A leucine on a helix lies at the heart of the site considered here, on a LytTR family DNA-binding domain-containing protein from an unclassified Chitinophaga. Charged and polar residues surround it, a strand runs nearby, and the binder is a nanobody. All structures and outcomes below come from computational prediction, and real binding may differ.

Target sequence: MNDILFVEAMENYAAIHVPDRKIITHLTLKMLQEHLPATSFVQPHKSYLVAIDKINSIEGNTLYVGAFQIPVSKYQKEETLQRILHNRFLKR

Starting nanobody: QVQLQESGGGLVQAGGSLRLSCAASGSSISNYVAGWYRQAPGKQREFVAISLGDVSRYAGSVKGRFTISRDNAKNTVYLQMNSLEPEDTAVYYCNVNINGRDYWGQGTQVTVSA

The two are predicted to dock like this:
């Protein structure tokens, strides 16, 4: 769980991305959220669940997580940025 | 590697204003969390303000009086401090977090007299 970078929802499955590989599951993002710490993950887009500590940067509507580019929907952007800033505040 | 240089500190009377600047060099800071922290004598360093993009957060004690802003063309972060109180006296530090690593300036002294 601590190694998760992000989860990508697909039509019939989710891909859990960890360093150097991915894990395919039939669980939904909703079901995965039930097992993940709510304070550690943010949903910047309906198809993505992202570990806040693994976000490198943001440019426009794109989160950079390792080598991956994750979209941020316009409706989720403010909440996503606030969650990132809150996480930085707690670590200080 | 990025280097941060604060300026704009000084002595000011209560109720006055100061504007702090943090000029970054070596790397662009526009896509990263940047902010201001302060440390008064005998106290732990405390959060003042941070920003990412157009979003910011403030410590409760400074909300409404302080404003963080950026000029990405100048690679600079600002802290506008209004309605200063003696309790705001501290060394103010600029911070940028780049890929999980914190970079700090050397700090600038702000002293608010009664």
């Amino acid at each position: 769980m601590n190694d998760i970078l992000f989860v990508e929802a697909m039509e019939n499955y989710a891909a859990i991305h960890v360093p150097d590989r991915k894990i395919i599951t039939h669980l939904t993002l909703k079901m995965l959220q039930e097992h993940l710490p709510a304070t550690s993950f943010v949903q910047p887009h309906k198809s993505y669940l992202v570990a806040i500590d693994k976000i490198n940067s943001i440019e426009g509507n794109t989160l950079y997580v390792g080598a991956f580019q994750i979209p941020v929907s316009k409706y989720q952007k403010e909440e996503t940025l606030q969650r990132i800033l809150h996480n930085r505040f707690l670590k200080r | 590697q990025v280097q941060l240089q604060e300026s704009g500190g000084g002595l000011v009377q209560a109720g006055g204003s100061l504007r702090l600047s943090c000029a970054a060099s070596g790397s662009s800071i526009s896509n990263y969390v940047a902010g201001w922290y302060r440390q008064a004598p005998g106290k732990q360093r405390e959060f003042v303000a941070i920003s990412l993009g157009d979003v910011s957060r403030y410590a409760g004690s400074v909300k409404g009086r302080f404003t963080i802003s950026r000029d990405n063309a100048k690679n600079t972060v600002y802290l506008q401090m209004n309605s200063l109180e003696p309790e705001d006296t501290a060394v103010y530090y600029c911070n940028v977090n780049i890929n999980g690593r914190d970079y700090w300036g050397q700090g600038t002294q702000v002293t608010v007299s009664a």

Numbering is sequential along each chain, with no antibody scheme. In the starting model, the nanobody's CDR2 covers that leucine, the target's Leu85, while CDR1 meets the strand at Ser57 to Glu59 and CDR3 faces Arg88 and Arg92. Mutations are always in the nanobody, and the partners they contact belong to the target. Each variant is built on, and compared with, the best design so far.

## Variant 1: Asn97Asp

Asn97 in CDR3 rests against the target's Arg88. Changing it to aspartate is predicted to stabilize the complex, and the mutation is kept. Asp97 forms a salt bridge with Arg88, and the nanobody's Ile50 gains contact with Phe89. The likely benefit is a complementary charge at almost no change in size.

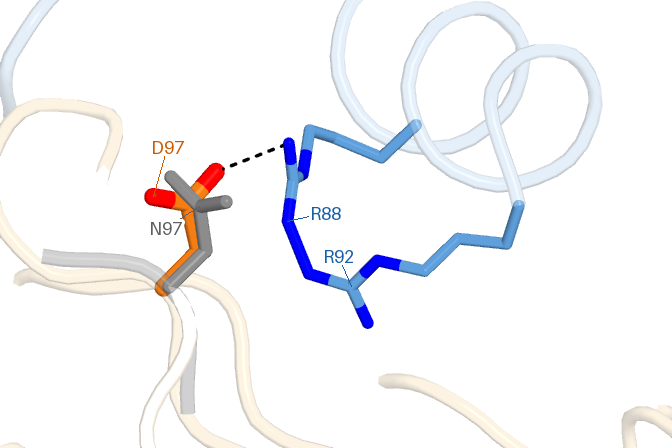
Asn97Asp near Arg88 and Arg92, with the old side chain in gray, the new one in orange and target residues in blue. In every panel, a dashed line is a polar contact in that particular model; the text counts only contacts that most of the models share.

## Variant 2: Tyr32Gln

Tyr32 in CDR1 lies against the target's Ser57. With glutamine here the predicted effect is negative, and no reliable binding pose emerges. The aromatic ring may support the loop against the strand in a way that a flexible amide cannot.

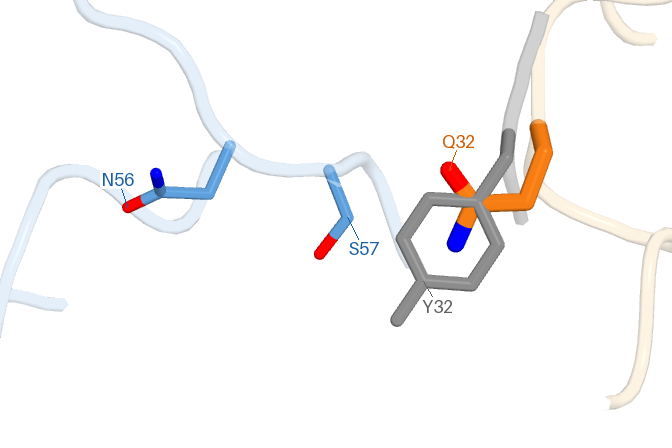
Tyr32Gln beside the target's Asn56 and Ser57.

## Variant 3: Arg57Tyr

The nanobody's Arg57, in CDR2, touches Leu85 and His86 and hydrogen-bonds to the latter. Tyrosine in its place is computed to be unfavorable. The model cannot place this variant with confidence, so there are no contacts to explain the loss.

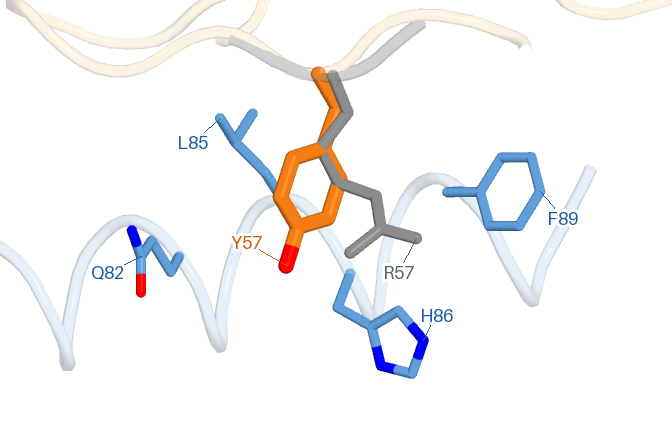
Arg57Tyr with the target's Gln82, Leu85, His86 and Phe89.

## Variant 4: Ile50Tyr

Ile50 in CDR2 sits on Leu85 and Phe89. Enlarging it to tyrosine is predicted to destabilize the complex. The ring meets Arg88 but leaves both hydrophobic partners, apparently a poor exchange in this setting.

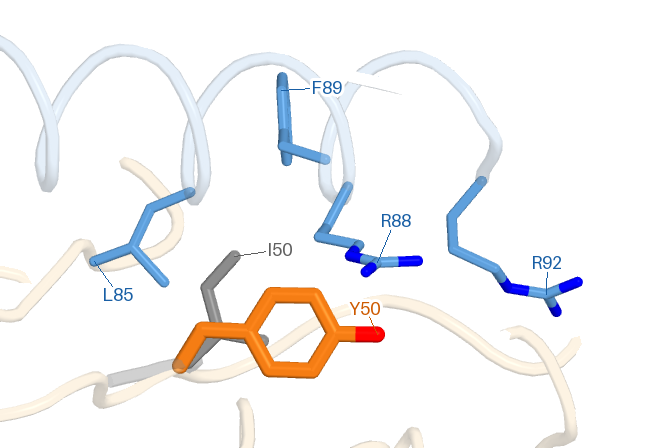
Ile50Tyr among the target's Leu85, Arg88, Phe89 and Arg92.

## Variant 5: Asn31Arg

Asn31 in CDR1 contacts Ile58 and Glu59, and its backbone hydrogen-bonds to that of Ile58. Arginine is computed to be about neutral and is not adopted. It preserves these contacts and adds Ser57, while the nanobody's Tyr37 loses its packing against Arg92. The backbone bond needs no particular side chain, which may explain the tolerance.

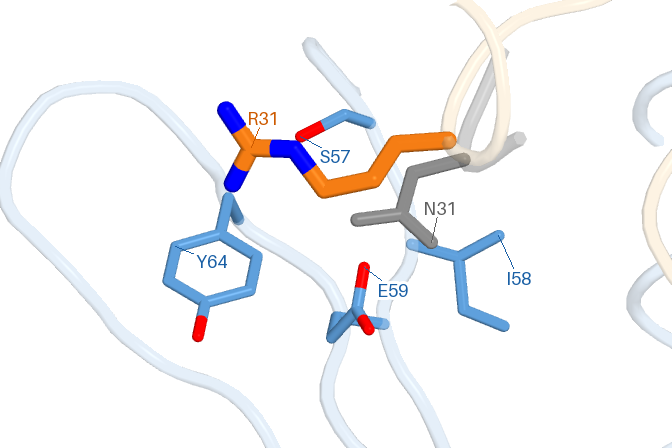
Asn31Arg beside the target's Ser57, Ile58, Glu59 and Tyr64.

## Variant 6: Tyr32Thr/Val55Ser/Arg57Gln/Asp97Ala

These mutations span all three loops. Tyr32 touches the target's Ser57, Val55 lies on Leu81, Gln82 and Leu85, Arg57 bonds to His86, and Asp97 pairs with Arg88. The predicted effect is strongly negative, with no dependable pose. Losing a ring, hydrophobic surface and a salt bridge together is probably too much, though the blame cannot be divided.

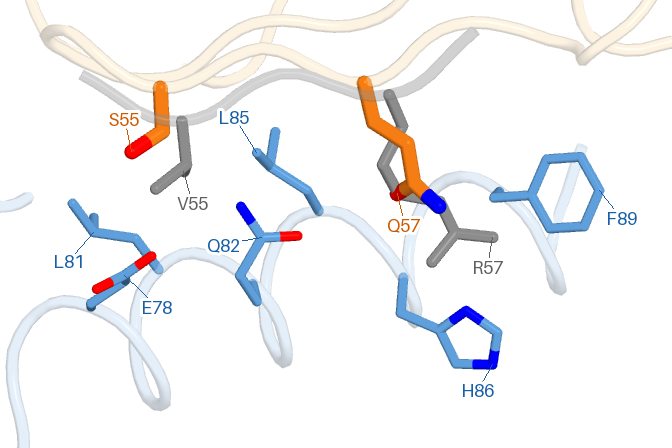
Val55Ser and Arg57Gln along the target's helical surface from Glu78 to Phe89.

## Variant 7: Ile50Val/Leu52Val/Val55Phe/Ser56Pro

Within CDR2, Ile50, Leu52 and Val55 all contact Leu85, with Leu52 also reaching Ile58, Leu81 and Ile84. Ser56 only grazes Gln82 and Leu85. The combination is predicted to destabilize the complex severely and yields no trustworthy pose. Shorter side chains could leave gaps, while the phenylalanine and proline could crowd or distort the loop.

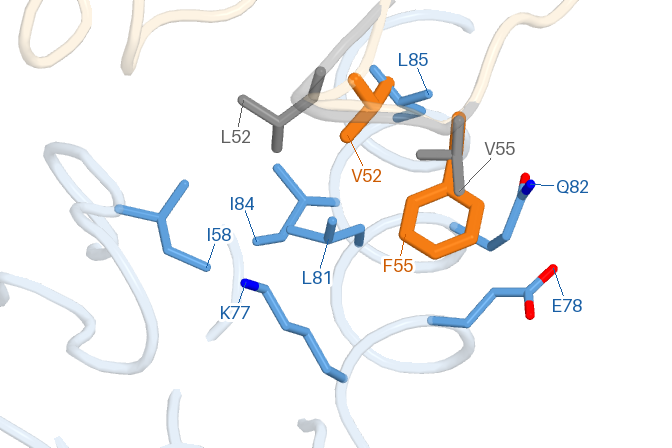
Leu52Val and Val55Phe, overlaid on the earlier design's pose, near the target's Ile58, Leu81, Ile84 and Leu85.

## Variant 8: Asn31Arg/Ile50Tyr/Ser51Ile/Asn99Asp

Asn31 lies on Ile58 and Glu59, and Ile50 on Leu85 and Phe89. Ser51 in CDR2 and Asn99 in CDR3 merely brush Leu85 and Asn56, respectively. Together the mutations are computed to be favorable, and all four are carried forward.

Arg31 now forms a salt bridge with Glu59 and reaches Tyr64, while Tyr50 meets Arg88 without giving up Leu85 or Phe89. Ile51 and Asp99 remain peripheral. Elsewhere, the nanobody's Val55 reaches Glu78 and its Asn95 bonds to Arg88, although Tyr37 slips off Arg92. Neither Arg31 nor Tyr50 helps alone, so the gain may reflect a joint adjustment of the loops.

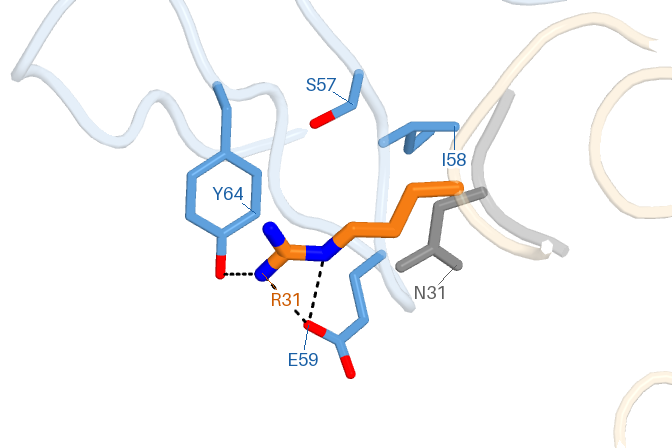
Asn31Arg with the target's Ser57, Ile58, Glu59 and Tyr64.

## Variant 9: Arg57Tyr

In the updated design, Arg57 rests on Leu85 and His86 without a hydrogen bond. Tyrosine is now predicted to stabilize the complex greatly and is retained. It keeps both contacts, bonds to His86 and extends to Phe89. The contrast with variant 3 suggests that the ring needs the surroundings created in variant 8, perhaps including the nanobody's Tyr50.

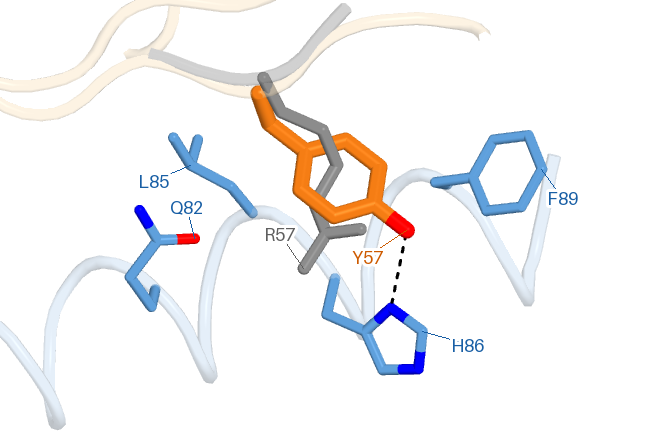
Arg57Tyr against the target's Gln82, Leu85, His86 and Phe89.

## Variant 10: Asp97Lys

Asp97 holds a salt bridge to Arg88, and lysine reverses its charge. The change is computed to be highly unfavorable. Lys97 still touches Arg88, but two positive groups now sit close together. Repulsion is the likely cause, in keeping with variant 1.

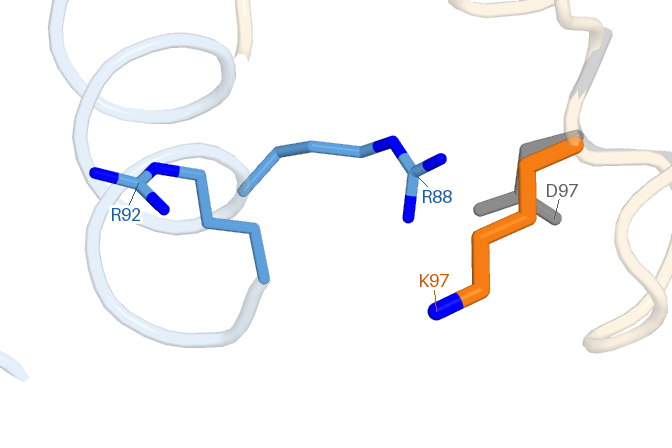
Asp97Lys facing the target's Arg88 and Arg92.

## Variant 11: Tyr50Leu/Gly53Asn

Tyr50 spans Leu85, Arg88 and Phe89, while Gly53 in CDR2 scarcely reaches Leu81. The predicted effect of the pair is negative. Leu50 keeps the same partners and Asn53 settles on Leu81, but hydrogen bonds from the nanobody's Ser56 backbone to Gln82 and from Tyr57 to His86 disappear. Either mutation might have shifted the loop.

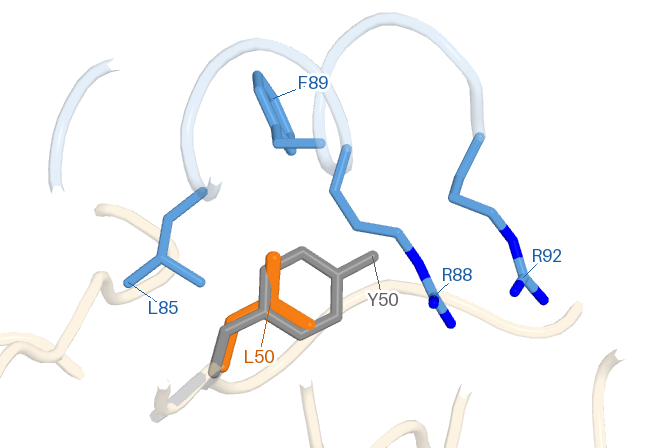
Tyr50Leu near the target's Leu85, Arg88, Phe89 and Arg92.

## Variant 12: Leu52Phe/Asp102Glu

Leu52 occupies the hydrophobic patch of Ile58, Leu81, Ile84 and Leu85, and Asp102 in CDR3 pairs with Arg88 and Arg92. Enlarging both is predicted to destabilize the complex markedly, and the pose becomes uncertain. A longer acid may misplace the charge, or the ring may lack room among its present neighbors.

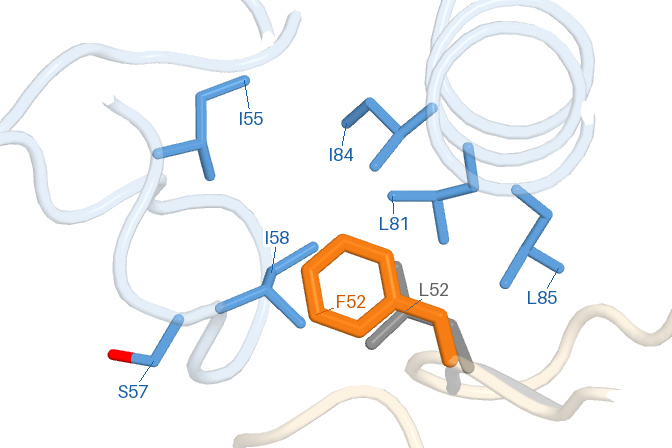
Leu52Phe beside the target's Ile58, Leu81, Ile84 and Leu85.

## Variant 13: Leu52Phe/Val55Ala

Leu52 occupies the same patch, and nearby Val55 contacts Glu78, Leu81 and Gln82. This pairing has a positive predicted effect and becomes the best design so far. Phe52 keeps the leucine's partners and adds the target's Ser57, Ala55 touches only Leu81, and the nanobody's Asp54 gains a salt bridge to Lys77. Alanine may make room for the ring, although the contrast with variant 12 could equally come from keeping Asp102.

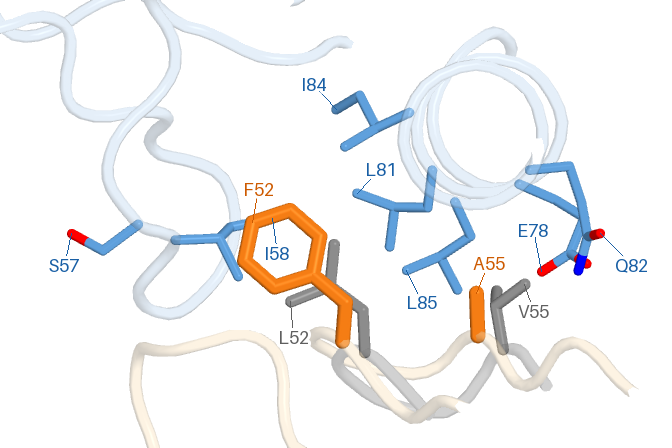
Leu52Phe and Val55Ala with the target's Ser57, Ile58, Glu78, Leu81, Gln82, Ile84 and Leu85.

## Variant 14: Phe52Leu/Tyr57Arg

Phe52 spans strand and helix, and Tyr57 contacts Leu85, His86 and Phe89. Restoring the starting residues is computed to be very unfavorable. Arg57 keeps the tyrosine's partners, but Leu52 no longer reaches the target's Ser57. Also lost are Arg31's hydrogen bond to that serine, Tyr50's contact with Leu85 and Asp54's bridge to Lys77. The rings may therefore help seat the surrounding interface.

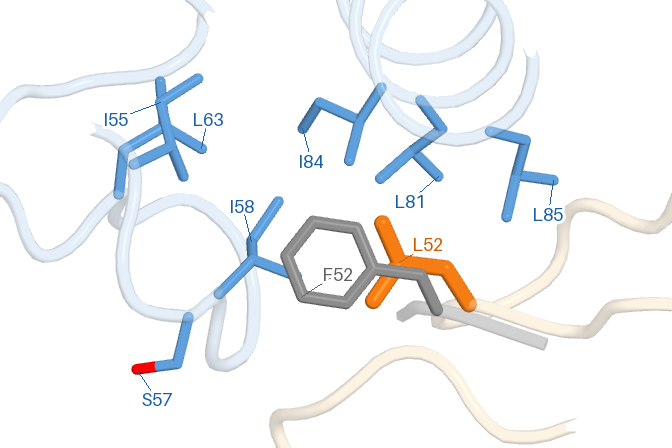
Phe52Leu near the target's Ser57, Ile58, Leu81, Ile84 and Leu85.

## Variant 15: Phe52Ile/Ala55Leu

Phe52 covers the hydrophobic patch, and Ala55 touches Leu81. Moving bulk from the first position to the second has a strongly negative predicted effect and leaves no credible pose. Isoleucine may underfill the patch while leucine crowds the helix, so hydrophobicity alone seems insufficient.

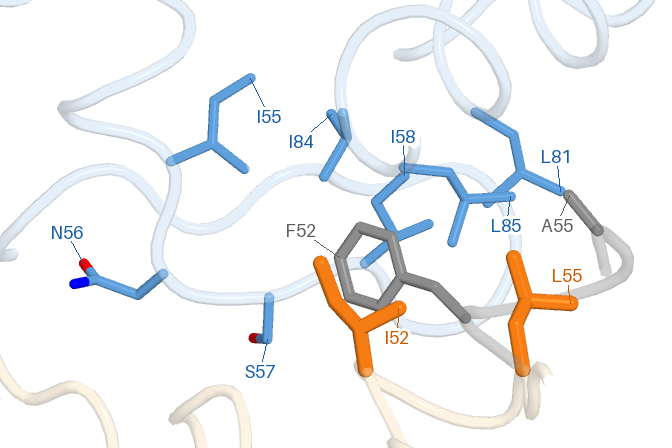
Phe52Ile and Ala55Leu near the target's Ile58, Leu81, Ile84 and Leu85.

## Variant 16: Arg31Asn/Tyr50Ile/Phe52Leu/Ala55Val

Arg31 and Phe52 both touch the target's Ser57, Tyr50 reaches Arg88, and Ala55 rests on Leu81. Returning all four to their starting identities is predicted to destabilize the complex substantially. These Ser57 and Arg88 contacts vanish, along with the Asp54 bridge to Lys77 and the Ser56 bond to Gln82. Val55 gains Gln82 and Leu85, and the nanobody's Tyr37 and Asn95 bond to Arg92, but this apparently fails to compensate.

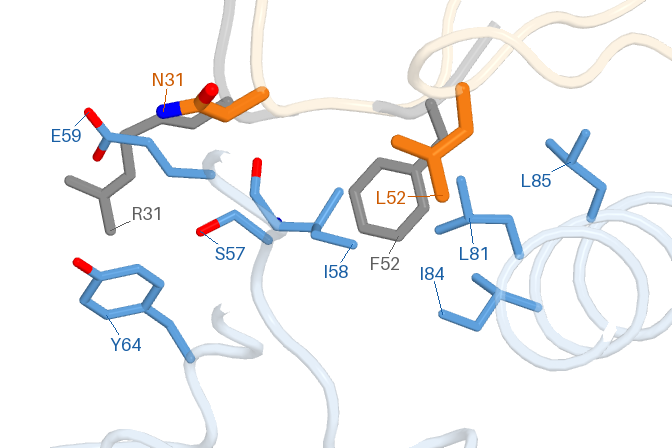
Phe52Leu and Arg31Asn with the target's Ser57, Ile58, Glu59, Tyr64, Leu81, Ile84 and Leu85.

## Variant 17: Asp54Asn/Tyr57Trp

In CDR2, Asp54 pairs with Lys77, and Tyr57 bonds to His86 while touching Leu85 and Phe89. The double mutation is computed to be unfavorable. Neutral Asn54 loses the salt bridge, and Trp57 stays on Leu85 and His86 but gives up the hydrogen bond and Phe89. Either loss could account for the result.

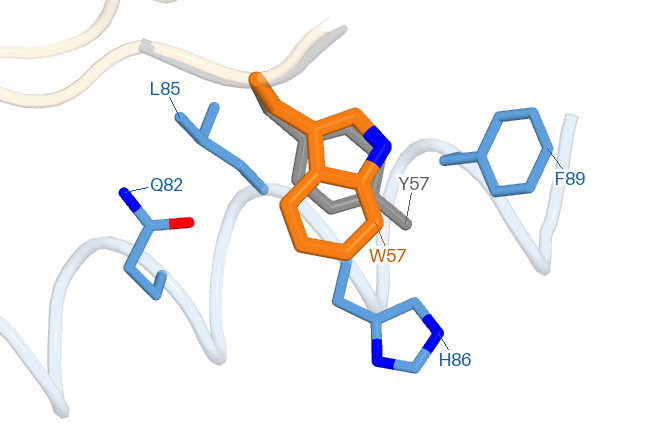
Tyr57Trp beside the target's Gln82, Leu85, His86 and Phe89.

## Variant 18: Ala55Ser

Ala55 contacts only Leu81. Serine leaves the predicted stability essentially unchanged, so alanine stays. Ser55 keeps that contact and hydrogen-bonds to Glu78 and Gln82, but these bonds may only repay the cost of displacing water.

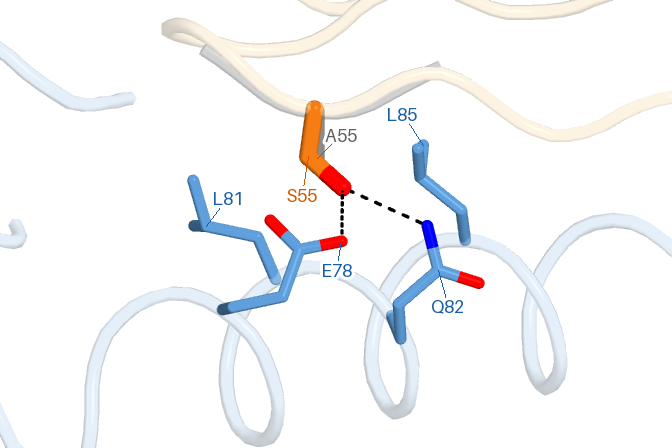
Ala55Ser with the target's Glu78, Leu81, Gln82 and Leu85.

## The resulting design

The best design overall is variant 13, which carries Asn31Arg/Ile50Tyr/Ser51Ile/Leu52Phe/Val55Ala/Arg57Tyr/Asn97Asp/Asn99Asp. Its interface is modelled with confidence, and the complex is predicted to be far more stable than the starting one.

Final nanobody: QVQLQESGGGLVQAGGSLRLSCAASGSSISRYVAGWYRQAPGKQREFVAYIFGDASYYAGSVKGRFTISRDNAKNTVYLQMNSLEPEDTAVYYCNVDIDGRDYWGQGTQVTVSA

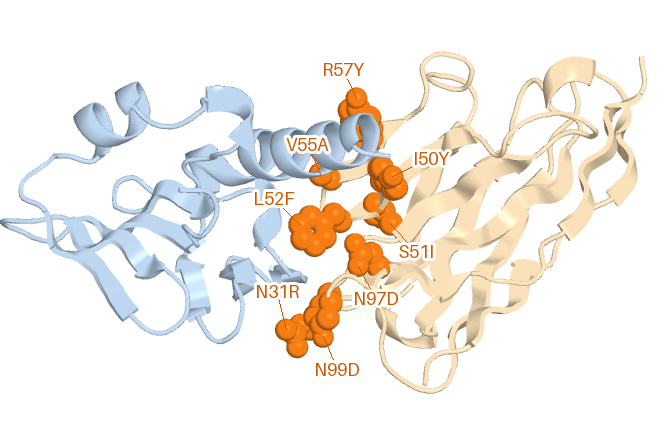
The final complex, with the target in pale blue, the nanobody in pale orange and side chains that differ from the start as orange spheres.

## What the target asks of a binder

The predictions favor aromatic cover around the target's Leu85. Nanobody position 52 suits phenylalanine, reaching Ile58, Leu81 and Ile84, when paired with a small alanine or serine at 55. Tyrosines at 50 and 57 extend the cover to Phe89, with Tyr57 bonding to His86. These rings depend on context, since each also appears in a variant predicted to be less stable.

At the edges, the predictions favor aspartates at 97 and 102 facing Arg88 and Arg92, and at 54 facing Lys77. Along the strand, they support keeping the nanobody's Tyr32 and the backbone bond from position 31 to Ile58, with arginine at 31 as part of a combination. They argue most directly against a positive charge at 97 and glutamine at 32. Smaller side chains at 52, bulky ones at 55 and changes that break the bond to His86 also look best avoided, though that evidence comes from combined mutations.